Client: My starting design is a 94-residue minibinder against an HPt domain-containing protein from Paenibacillus.

Target: MDQTPIKVWVDEDIAELIPGYMERRRVDLVMISEALQVEDFEKIMVIGHSMKGSGGGYGFPFISEIGRELEGHVVLKNAEGIILCRDLLEYYIRHLDILVKPSER

Starting binder: MSKARRRLARYFHKLLKQAMAYFEKKGDKEKLKKAEELYQKFAKFFNAWYDDDDNPGLQKFYIEELRELAKEVDKLGFTPDLKGYDLEEFLSKA

Predicted structure:
Amino acid sequence: MDQTPIKVWVDEDIAELIPGYMERRRVDLVMISEALQVEDFEKIMVIGHSMKGSGGGYGFPFISEIGRELEGHVVLKNAEGIILCRDLLEYYIRHLDILVKPSER
Amino acid sequence: MSKARRRLARYFHKLLKQAMAYFEKKGDKEKLKKAEELYQKFAKFFNAWYDDDDNPGLQKFYIEELRELAKEVDKLGFTPDLKGYDLEEFLSKA
């Protein structure tokens, strides 16, 4: 039973960007599922690449790691691995507790 | 996030938080609401820019939109304290 929030501290100067960033990740969950149903692996690869490139900069290195893993599964056309990555992303987003720290500069 | 883009995020955060603080202190509800709307507009453009990072044809569009956003904030009529920040330098390196 996973009721413990995942606490992530983010700088105040990017905090207002986070709600939109996370909403796009929620859209990614749906897009991954739909693309997999029609075997559009190129679309899933684009999503994985975007997650890998963006997560760390927004303060969520785990999203970058999920993106990297997703890319690997797409190369192998490993549908079960793709689904596990989607489920992990959904779990992470649902349990995030984002805390804002003051910018020191 | 590249160093230039992080500095752009910091620039617009400071600019718009200063605008909100200024107009809240003045009791100017109309300009406070406009500053809040511009901050949401910034957040939407900045996040969309990241999503389109693989499209070099759109980079000039996002850079120009951020430049226009700064002009909209300037039209609100307050003087920001952004010493050490050079918007055009950050945009040219983004």
């Amino acid at each position: 039973m996973d009721q413990t929030p995942i606490k992530v501290w983010v700088d105040e100067d990017i905090a207002e960007l986070i709600p939109g960033y996370m909403e796009r990740r929620r859209v990614d969950l749906v897009m991954i599922s739909e693309a997999l149903q029609v075997e559009d692996f190129e679309k899933i690869m684009v999503i994985g690449h975007s997650m890998k490139g963006s997560g760390g900069g927004y303060g969520f290195p785990f999203i970058s790691e999920i993106g990297r893993e997703l890319e690997g599964h797409v190369v192998l056309k490993n549908a079960e691995g793709i689904i596990l990555c989607r489920d992990l992303l959904e779990y992470y987003i649902r349990h995030l507790d984002i805390l804002v720290k003051p910018s020191e500069r | 996030m590249s160093k230039a883009r992080r500095r752009l995020a910091r620039y617009f955060h400071k600019l718009l938080k200063q605008a909100m603080a200024y107009f809240e202190k003045k009791g100017d509800k109309e300009k406070l609401k406009k500053a809040e709307e511009l901050y949401q507009k910034f957040a939407k453009f900045f996040n969309a820019w990241y999503d389109d990072d693989d499209n070099p044809g759109l980079q000039k569009f996002y850079i120009e939109e951020l430049r226009e956003l700064a002009k909209e904030v300037d039209k609100l009529g307050f003087t920001p304290d952004l010493k050490g920040y050079d918007l055009e330098e950050f945009l040219s390196k983004a």

How does it sit?

Consultant: The structures and binding outcomes here are computed estimates, and none has been measured. On binder helix 1, Arg6 and Arg10 form salt bridges with target Asp11 and Asp13, with binder His13 alongside. Helix 2 gathers Phe42, Ala43 and Phe46 around target Leu17, while its Asn47 and Tyr50 meet target Tyr58 and its Asp51 pairs with target Arg24 and Arg25.

Client: The first trial is R10K/Q40N. Binder Arg10 pairs with target Asp13, and Gln40, on helix 2, hydrogen-bonds to target Glu16. Is binding diminished?

Consultant: Yes, predicted binding is diminished, and the variant has no reliable placement. Losing arginine's branched head or glutamine's reach could be responsible.

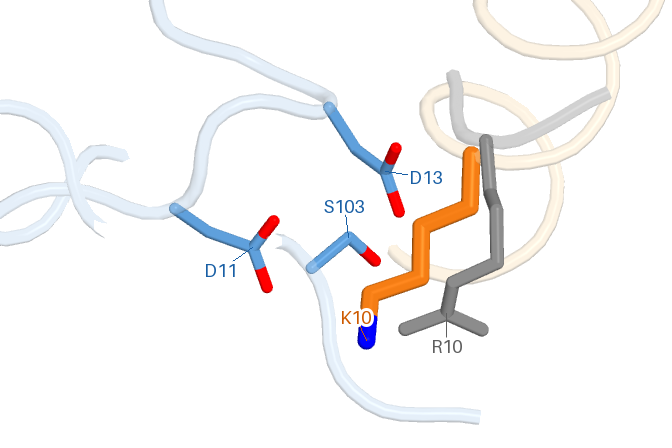
R10K near target Asp11 and Asp13, with the old side chain gray, the new one orange and target residues blue. The close-ups each come from a single predicted structure, whose polar contacts are dashed; the text goes by what most predictions agree on, which may be fewer bonds.

Client: Binder Phe42 and Phe46 rest on target Leu17, and loop residue Asp54 grazes target His49. Predict the consequence of F42L/F46L/D54E.

Consultant: Probably weaker engagement, with no trustworthy bound arrangement. The smaller leucines may cover target Leu17 poorly, though no change is tested alone.

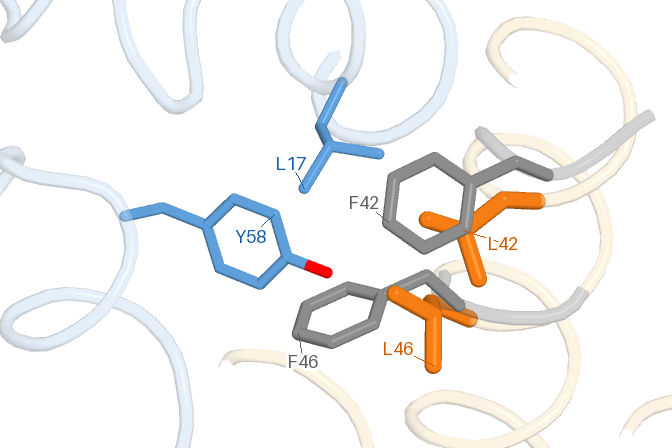
F42L and F46L with target Leu17 and Tyr58.

Client: Binder Asp53, in the loop after helix 2, has no lasting target contact. What is the expected affinity change for D53F?

Consultant: None to speak of. The new ring lies against target His49, apparently adding little. The starting design remains the running best.

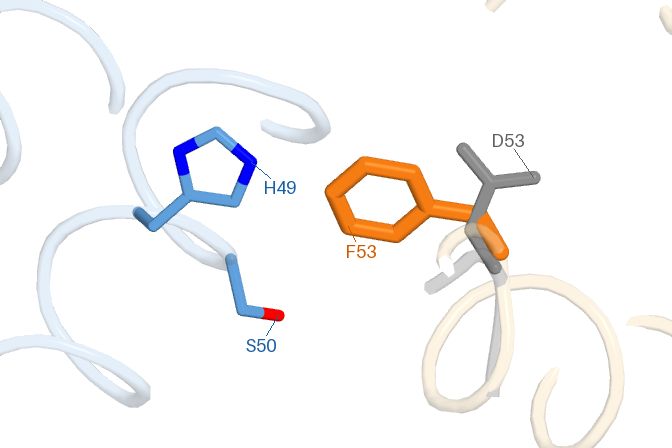
D53F with target His49 and Ser50.

Client: Binder Tyr50 lies against target Ser54 and Tyr58. Is Y50R harmful or helpful?

Consultant: Harmful, the predictions suggest, and the docking becomes uncertain. A positive charge may be unwelcome near target Arg25.

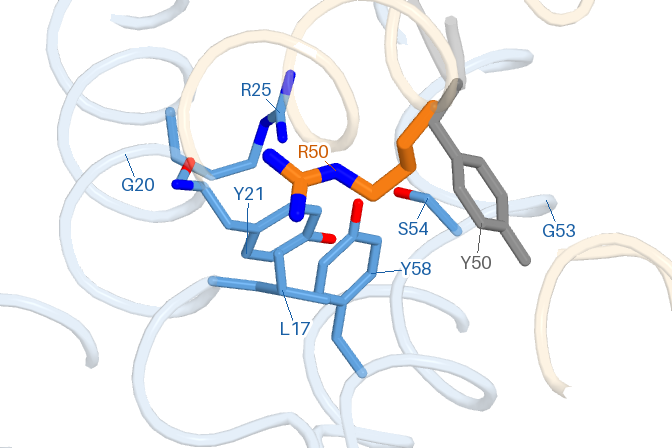
Y50R laid onto the earlier pose, with target Arg25, Ser54 and Tyr58.

Client: Binder His13 touches target Glu12 and Asp13. Is it true, as my colleague thinks, that H13R binds more poorly than the running best?

Consultant: Yes, the prediction agrees with your colleague. No dependable pose emerges. Arginine complements the acids in charge, but may be too long for this spot.

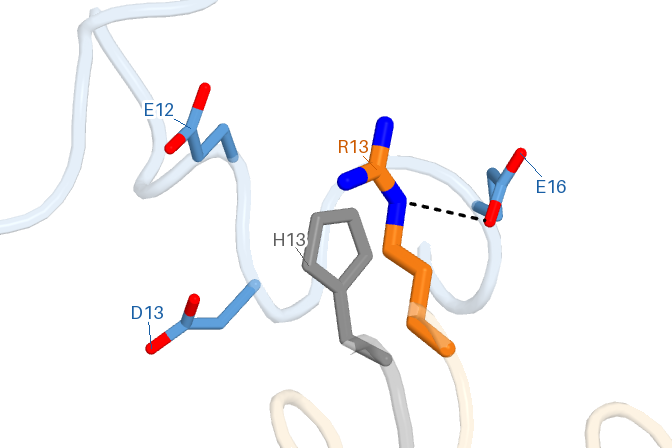
H13R with target Glu12, Asp13 and Glu16.

Client: Binder Asp51 pairs with target Arg24 and Arg25, while binder Asp53 has no regular partner. What's D51E/D53F likely to do to binding?

Consultant: Likely enhance it, and both changes are carried forward. Glu51 pairs with target Arg25 and hydrogen-bonds to target Ser50, while Phe53 covers target Gly53. Since D53F alone makes little difference, glutamate's extra reach probably matters, alone or together with the ring.

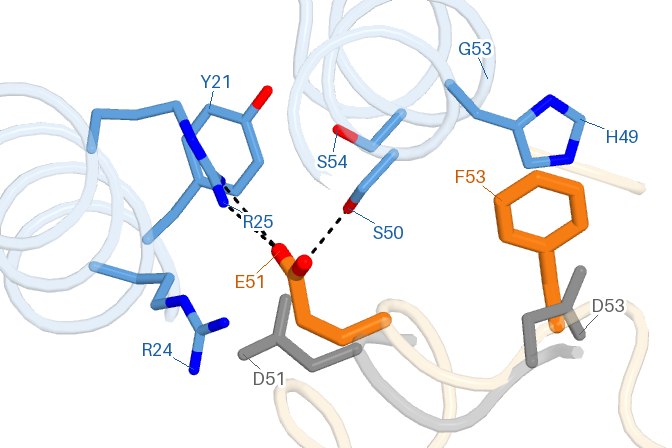
D51E and D53F with target Arg24, Arg25, Ser50 and Gly53.

Client: Binder Phe42 contacts target Leu17. Is binding diminished in the F42Y variant?

Consultant: No, predicted binding is greatly enhanced, making this the running best. Tyr42 keeps that contact, while binder Glu51 gains target Tyr21 and Arg24 and now bonds to target Ser50 through backbone. The hydroxyl may subtly reseat helix 2.

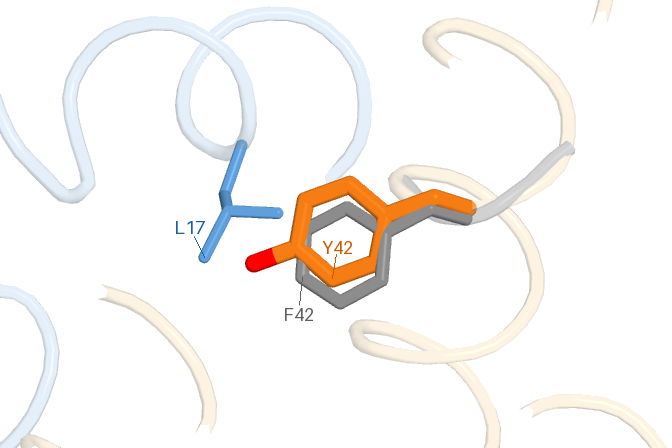
F42Y with target Leu17.

Client: Phe61, on binder helix 3, makes no sustained target contact. Predict the consequence of F61K.

Consultant: Probably much weaker engagement, with no convincing pose. Interface contacts don't explain it, though a charge replacing a ring could disturb the binder's own packing.

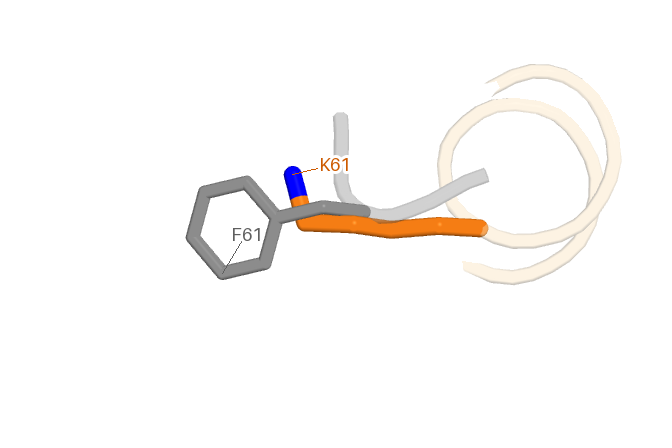
F61K, with no target residue close enough to draw.

Client: Phe90, on binder helix 4, also lacks a steady target partner. What is the expected affinity change for F90I?

Consultant: An increase, so it is kept. Ile90 stays off the interface too, so any benefit is presumably indirect, perhaps through how the helices fit together.

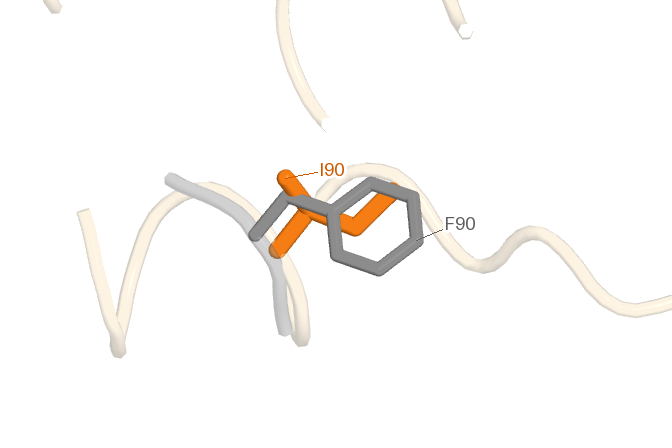
F90I, with no target residue close enough to draw.

Client: Binder Phe46 sits on target Leu17. Is F46Y harmful or helpful?

Consultant: Harmful, as modelled. Tyr46 still meets target Leu17, but binder Glu51 trades contact with target Tyr21 for a hydrogen bond to target Ser50. This position seems to prefer a wholly nonpolar ring.

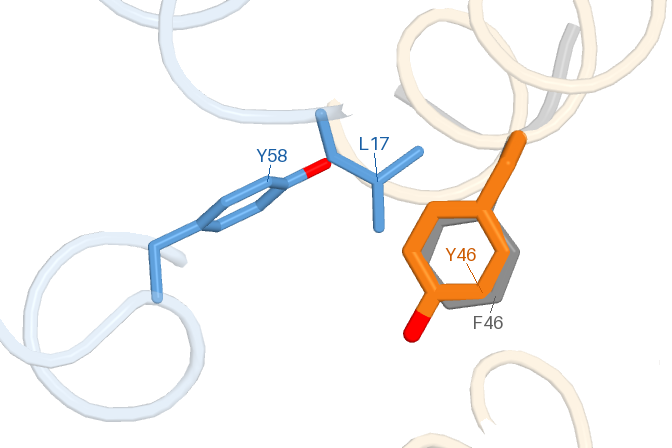
F46Y with target Leu17 and Tyr58.

Client: Tyr39, on binder helix 2, leans on target Glu16. My colleague thinks Y39Q binds more poorly than the running best. Is that true?

Consultant: No, it is predicted to bind more strongly, and is carried forward. Gln39 retains target Glu16, which now also touches binder Tyr42 and hydrogen-bonds with binder His13. The slimmer side chain may let these neighbors close in.

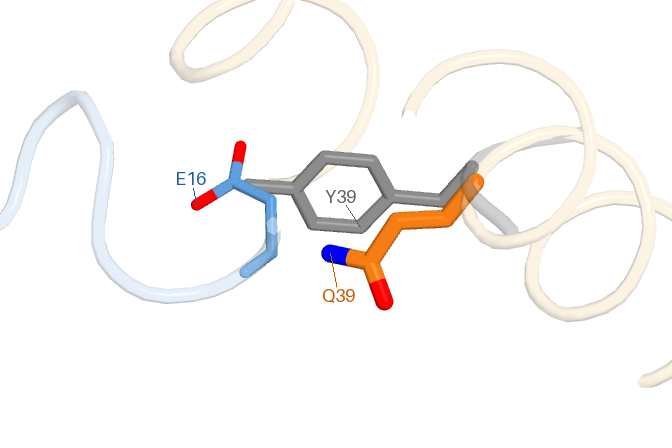
Y39Q with target Glu16.

Client: Binder His13 now hydrogen-bonds to target Glu16 and the backbone of target Glu12. Binder Tyr50 contacts target Ser54 and Tyr58. What's H13F/Y50N likely to do?

Consultant: Likely diminish binding sharply. Phe13 touches target Glu12 and Asp13 without those bonds, while Asn50 hydrogen-bonds to target Tyr58. Binder Gln39 and Ala43 lose their contacts. Losing histidine's polar ring is a plausible cause, but this trial cannot separate the changes.

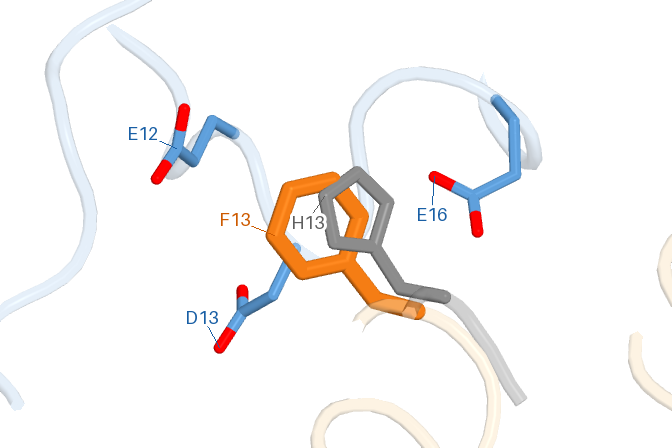
H13F with target Glu12, Asp13 and Glu16.

Client: Binder Phe61 still has no lasting target contact. Is binding diminished by F61K on the present running best?

Consultant: No, predicted binding is about the same, and the change is not kept. Lys61 stays off the target, while binder Lys14 nears the like-charged target Arg105. The intervening F90I and Y39Q may make lysine tolerable, though the contacts don't show how.

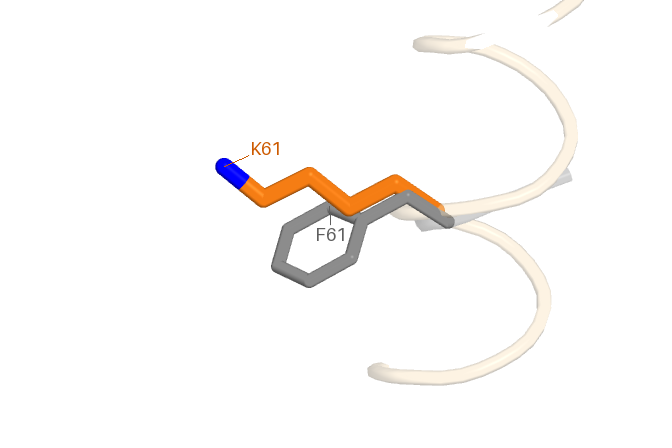
F61K, with no target residue within drawing range.

Client: Predict the consequence of Y50S, which removes the binder ring lying on target Ser54 and Tyr58.

Consultant: Probably no change in engagement, so tyrosine stays. The serine touches and hydrogen-bonds to target Tyr58 as surrounding contacts shuffle. That bond may compensate for the missing ring.

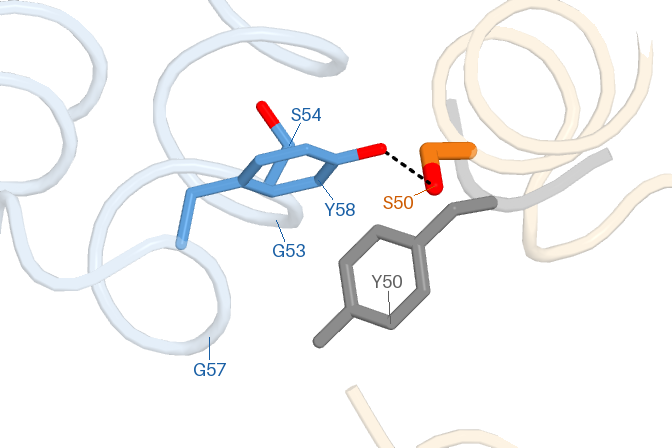
Y50S with target Ser54 and Tyr58.

Client: Binder Glu51 touches target Tyr21 and pairs with target Arg25. What is the expected affinity change for E51Y?

Consultant: A large decrease, with no reliable placement. Tyrosine removes the negative charge and adds bulk, probably a poor match for the target's arginines.

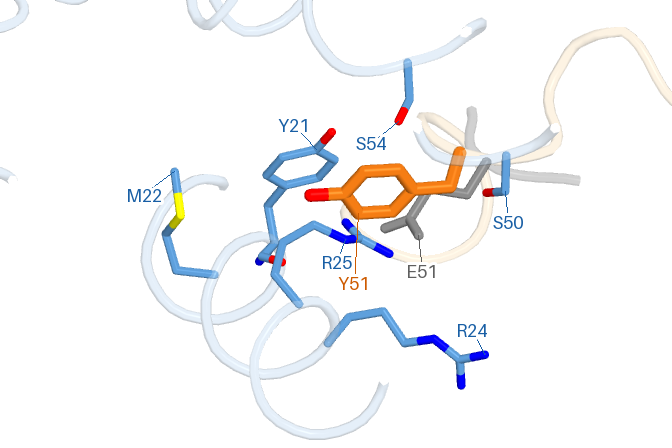
E51Y laid onto the earlier pose, with target Tyr21, Arg24 and Arg25.

Client: Binder Arg6 forms a salt bridge with target Asp11. Is R6L harmful or helpful?

Consultant: Neither, by prediction, and Arg6 stays. Leu6 only brushes target Ile14, but binder Arg10 picks up target Asp11, possibly covering the loss.

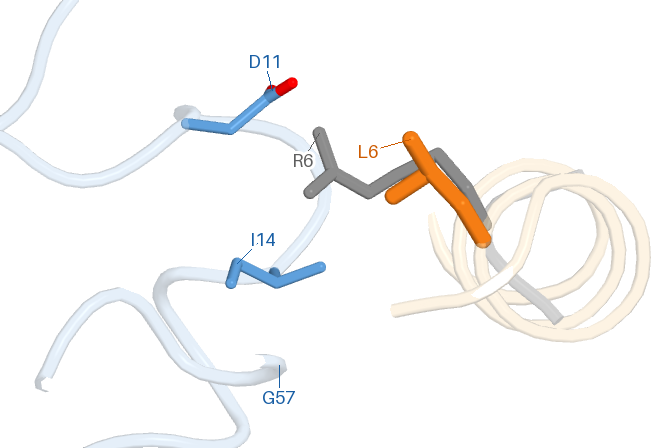
R6L with target Asp11 and Ile14.

Client: Met1, at the binder's tip, nestles against target Ile14 and Gly57. My colleague expects M1S to bind more poorly. What is your opinion?

Consultant: The prediction supports your colleague. Ser1 has no persistent contact, and binder Arg6 loses its bridge to target Asp11. Methionine's long nonpolar chain may hold this end down.

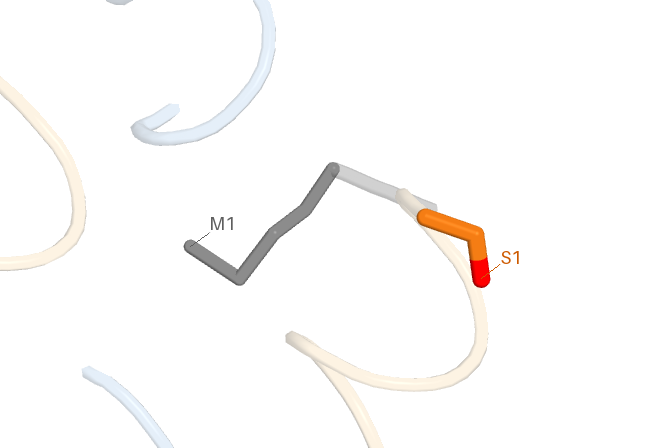
M1S with the old binder laid onto the new pose, and no target residue close enough to draw.

Client: Binder Arg10 lies against target Asp13 in a salt bridge. What's R10Y likely to do to binding?

Consultant: Likely diminish it greatly, leaving the modelled pose uncertain. Tyrosine cannot supply the positive charge that this acidic loop seems to favor here.

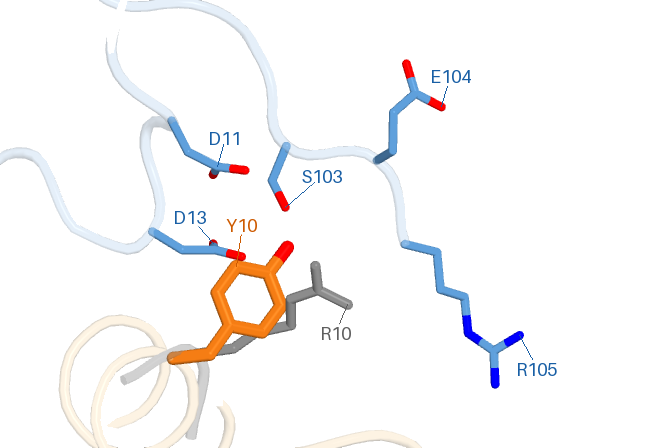
R10Y laid onto the earlier pose, with target Asp11, Asp13 and Glu104.

Client: Binder Arg5, on helix 1, and Phe45 and Asp52, on helix 2, have no consistent target contacts. Is binding diminished in R5A/F45I/D52A?

Consultant: No, predicted binding is enhanced, and all three are kept. None engages the target steadily, but binder Met1 gains target Tyr58, and binder Glu51 exchanges target Tyr21 for a bond to target Ser50. Alanine may steady the helices, but no single change can take credit.

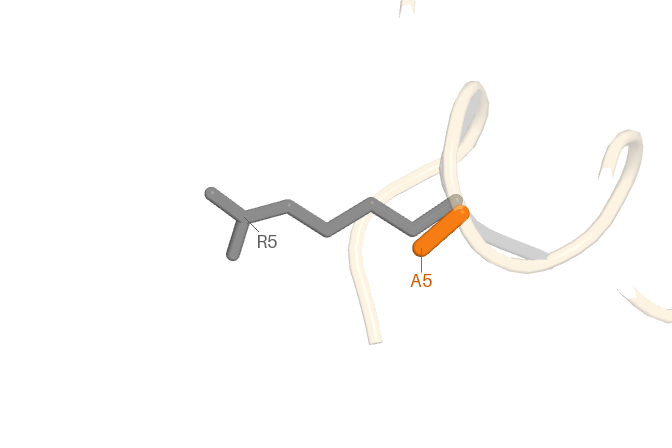
R5A, with no target residue close enough to draw.

Client: Which design is best overall?

Consultant: The one carrying R5A/Y39Q/F42Y/F45I/D51E/D52A/D53F/F90I. It is predicted to bind far better than the start, with a confidently modelled interface.

Final binder: MSKAARRLARYFHKLLKQAMAYFEKKGDKEKLKKAEELQQKYAKIFNAWYEAFDNPGLQKFYIEELRELAKEVDKLGFTPDLKGYDLEEILSKA

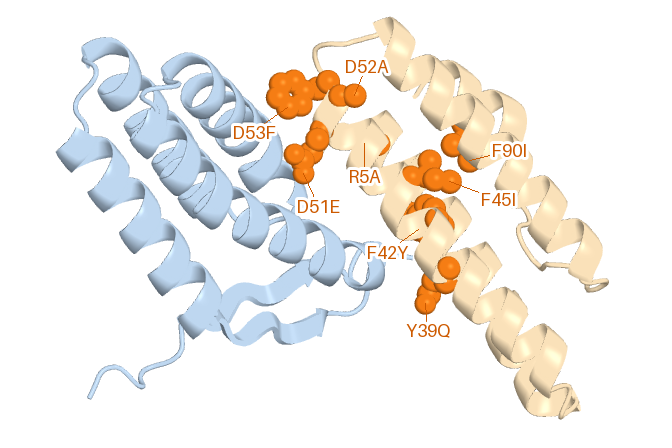
The final complex, with the target pale blue, the binder pale orange and side chains differing from the start as orange spheres.

Client: What does this target want from a binder?

Consultant: At the target's acidic stretch, the predictions favor charged and polar partners: binder Arg10 for target Asp13, and binder His13 and Gln39 for target Glu16. Binder Lys17 also pairs with target Glu12, though no trial varies it.

Around target Leu17, they favor binder Tyr42 and Phe46, with the hydroxyl welcome only at 42. Binder Met1 supplies nonpolar cover for target Ile14, Gly57 and Tyr58. Binder Asn47, also unvaried, hydrogen-bonds to that tyrosine, and binder position 50 can meet it with tyrosine or serine. Facing target Arg25, they favor binder Glu51, accompanied by Phe53. Positions off the interface, such as binder 90, appear to matter too.

The predictions argue against serine at binder position 1, arginine at 13 or 50, and tyrosine at 10, 46 or 51. Lysine at 61 is a risk that seems to depend on the rest of the sequence.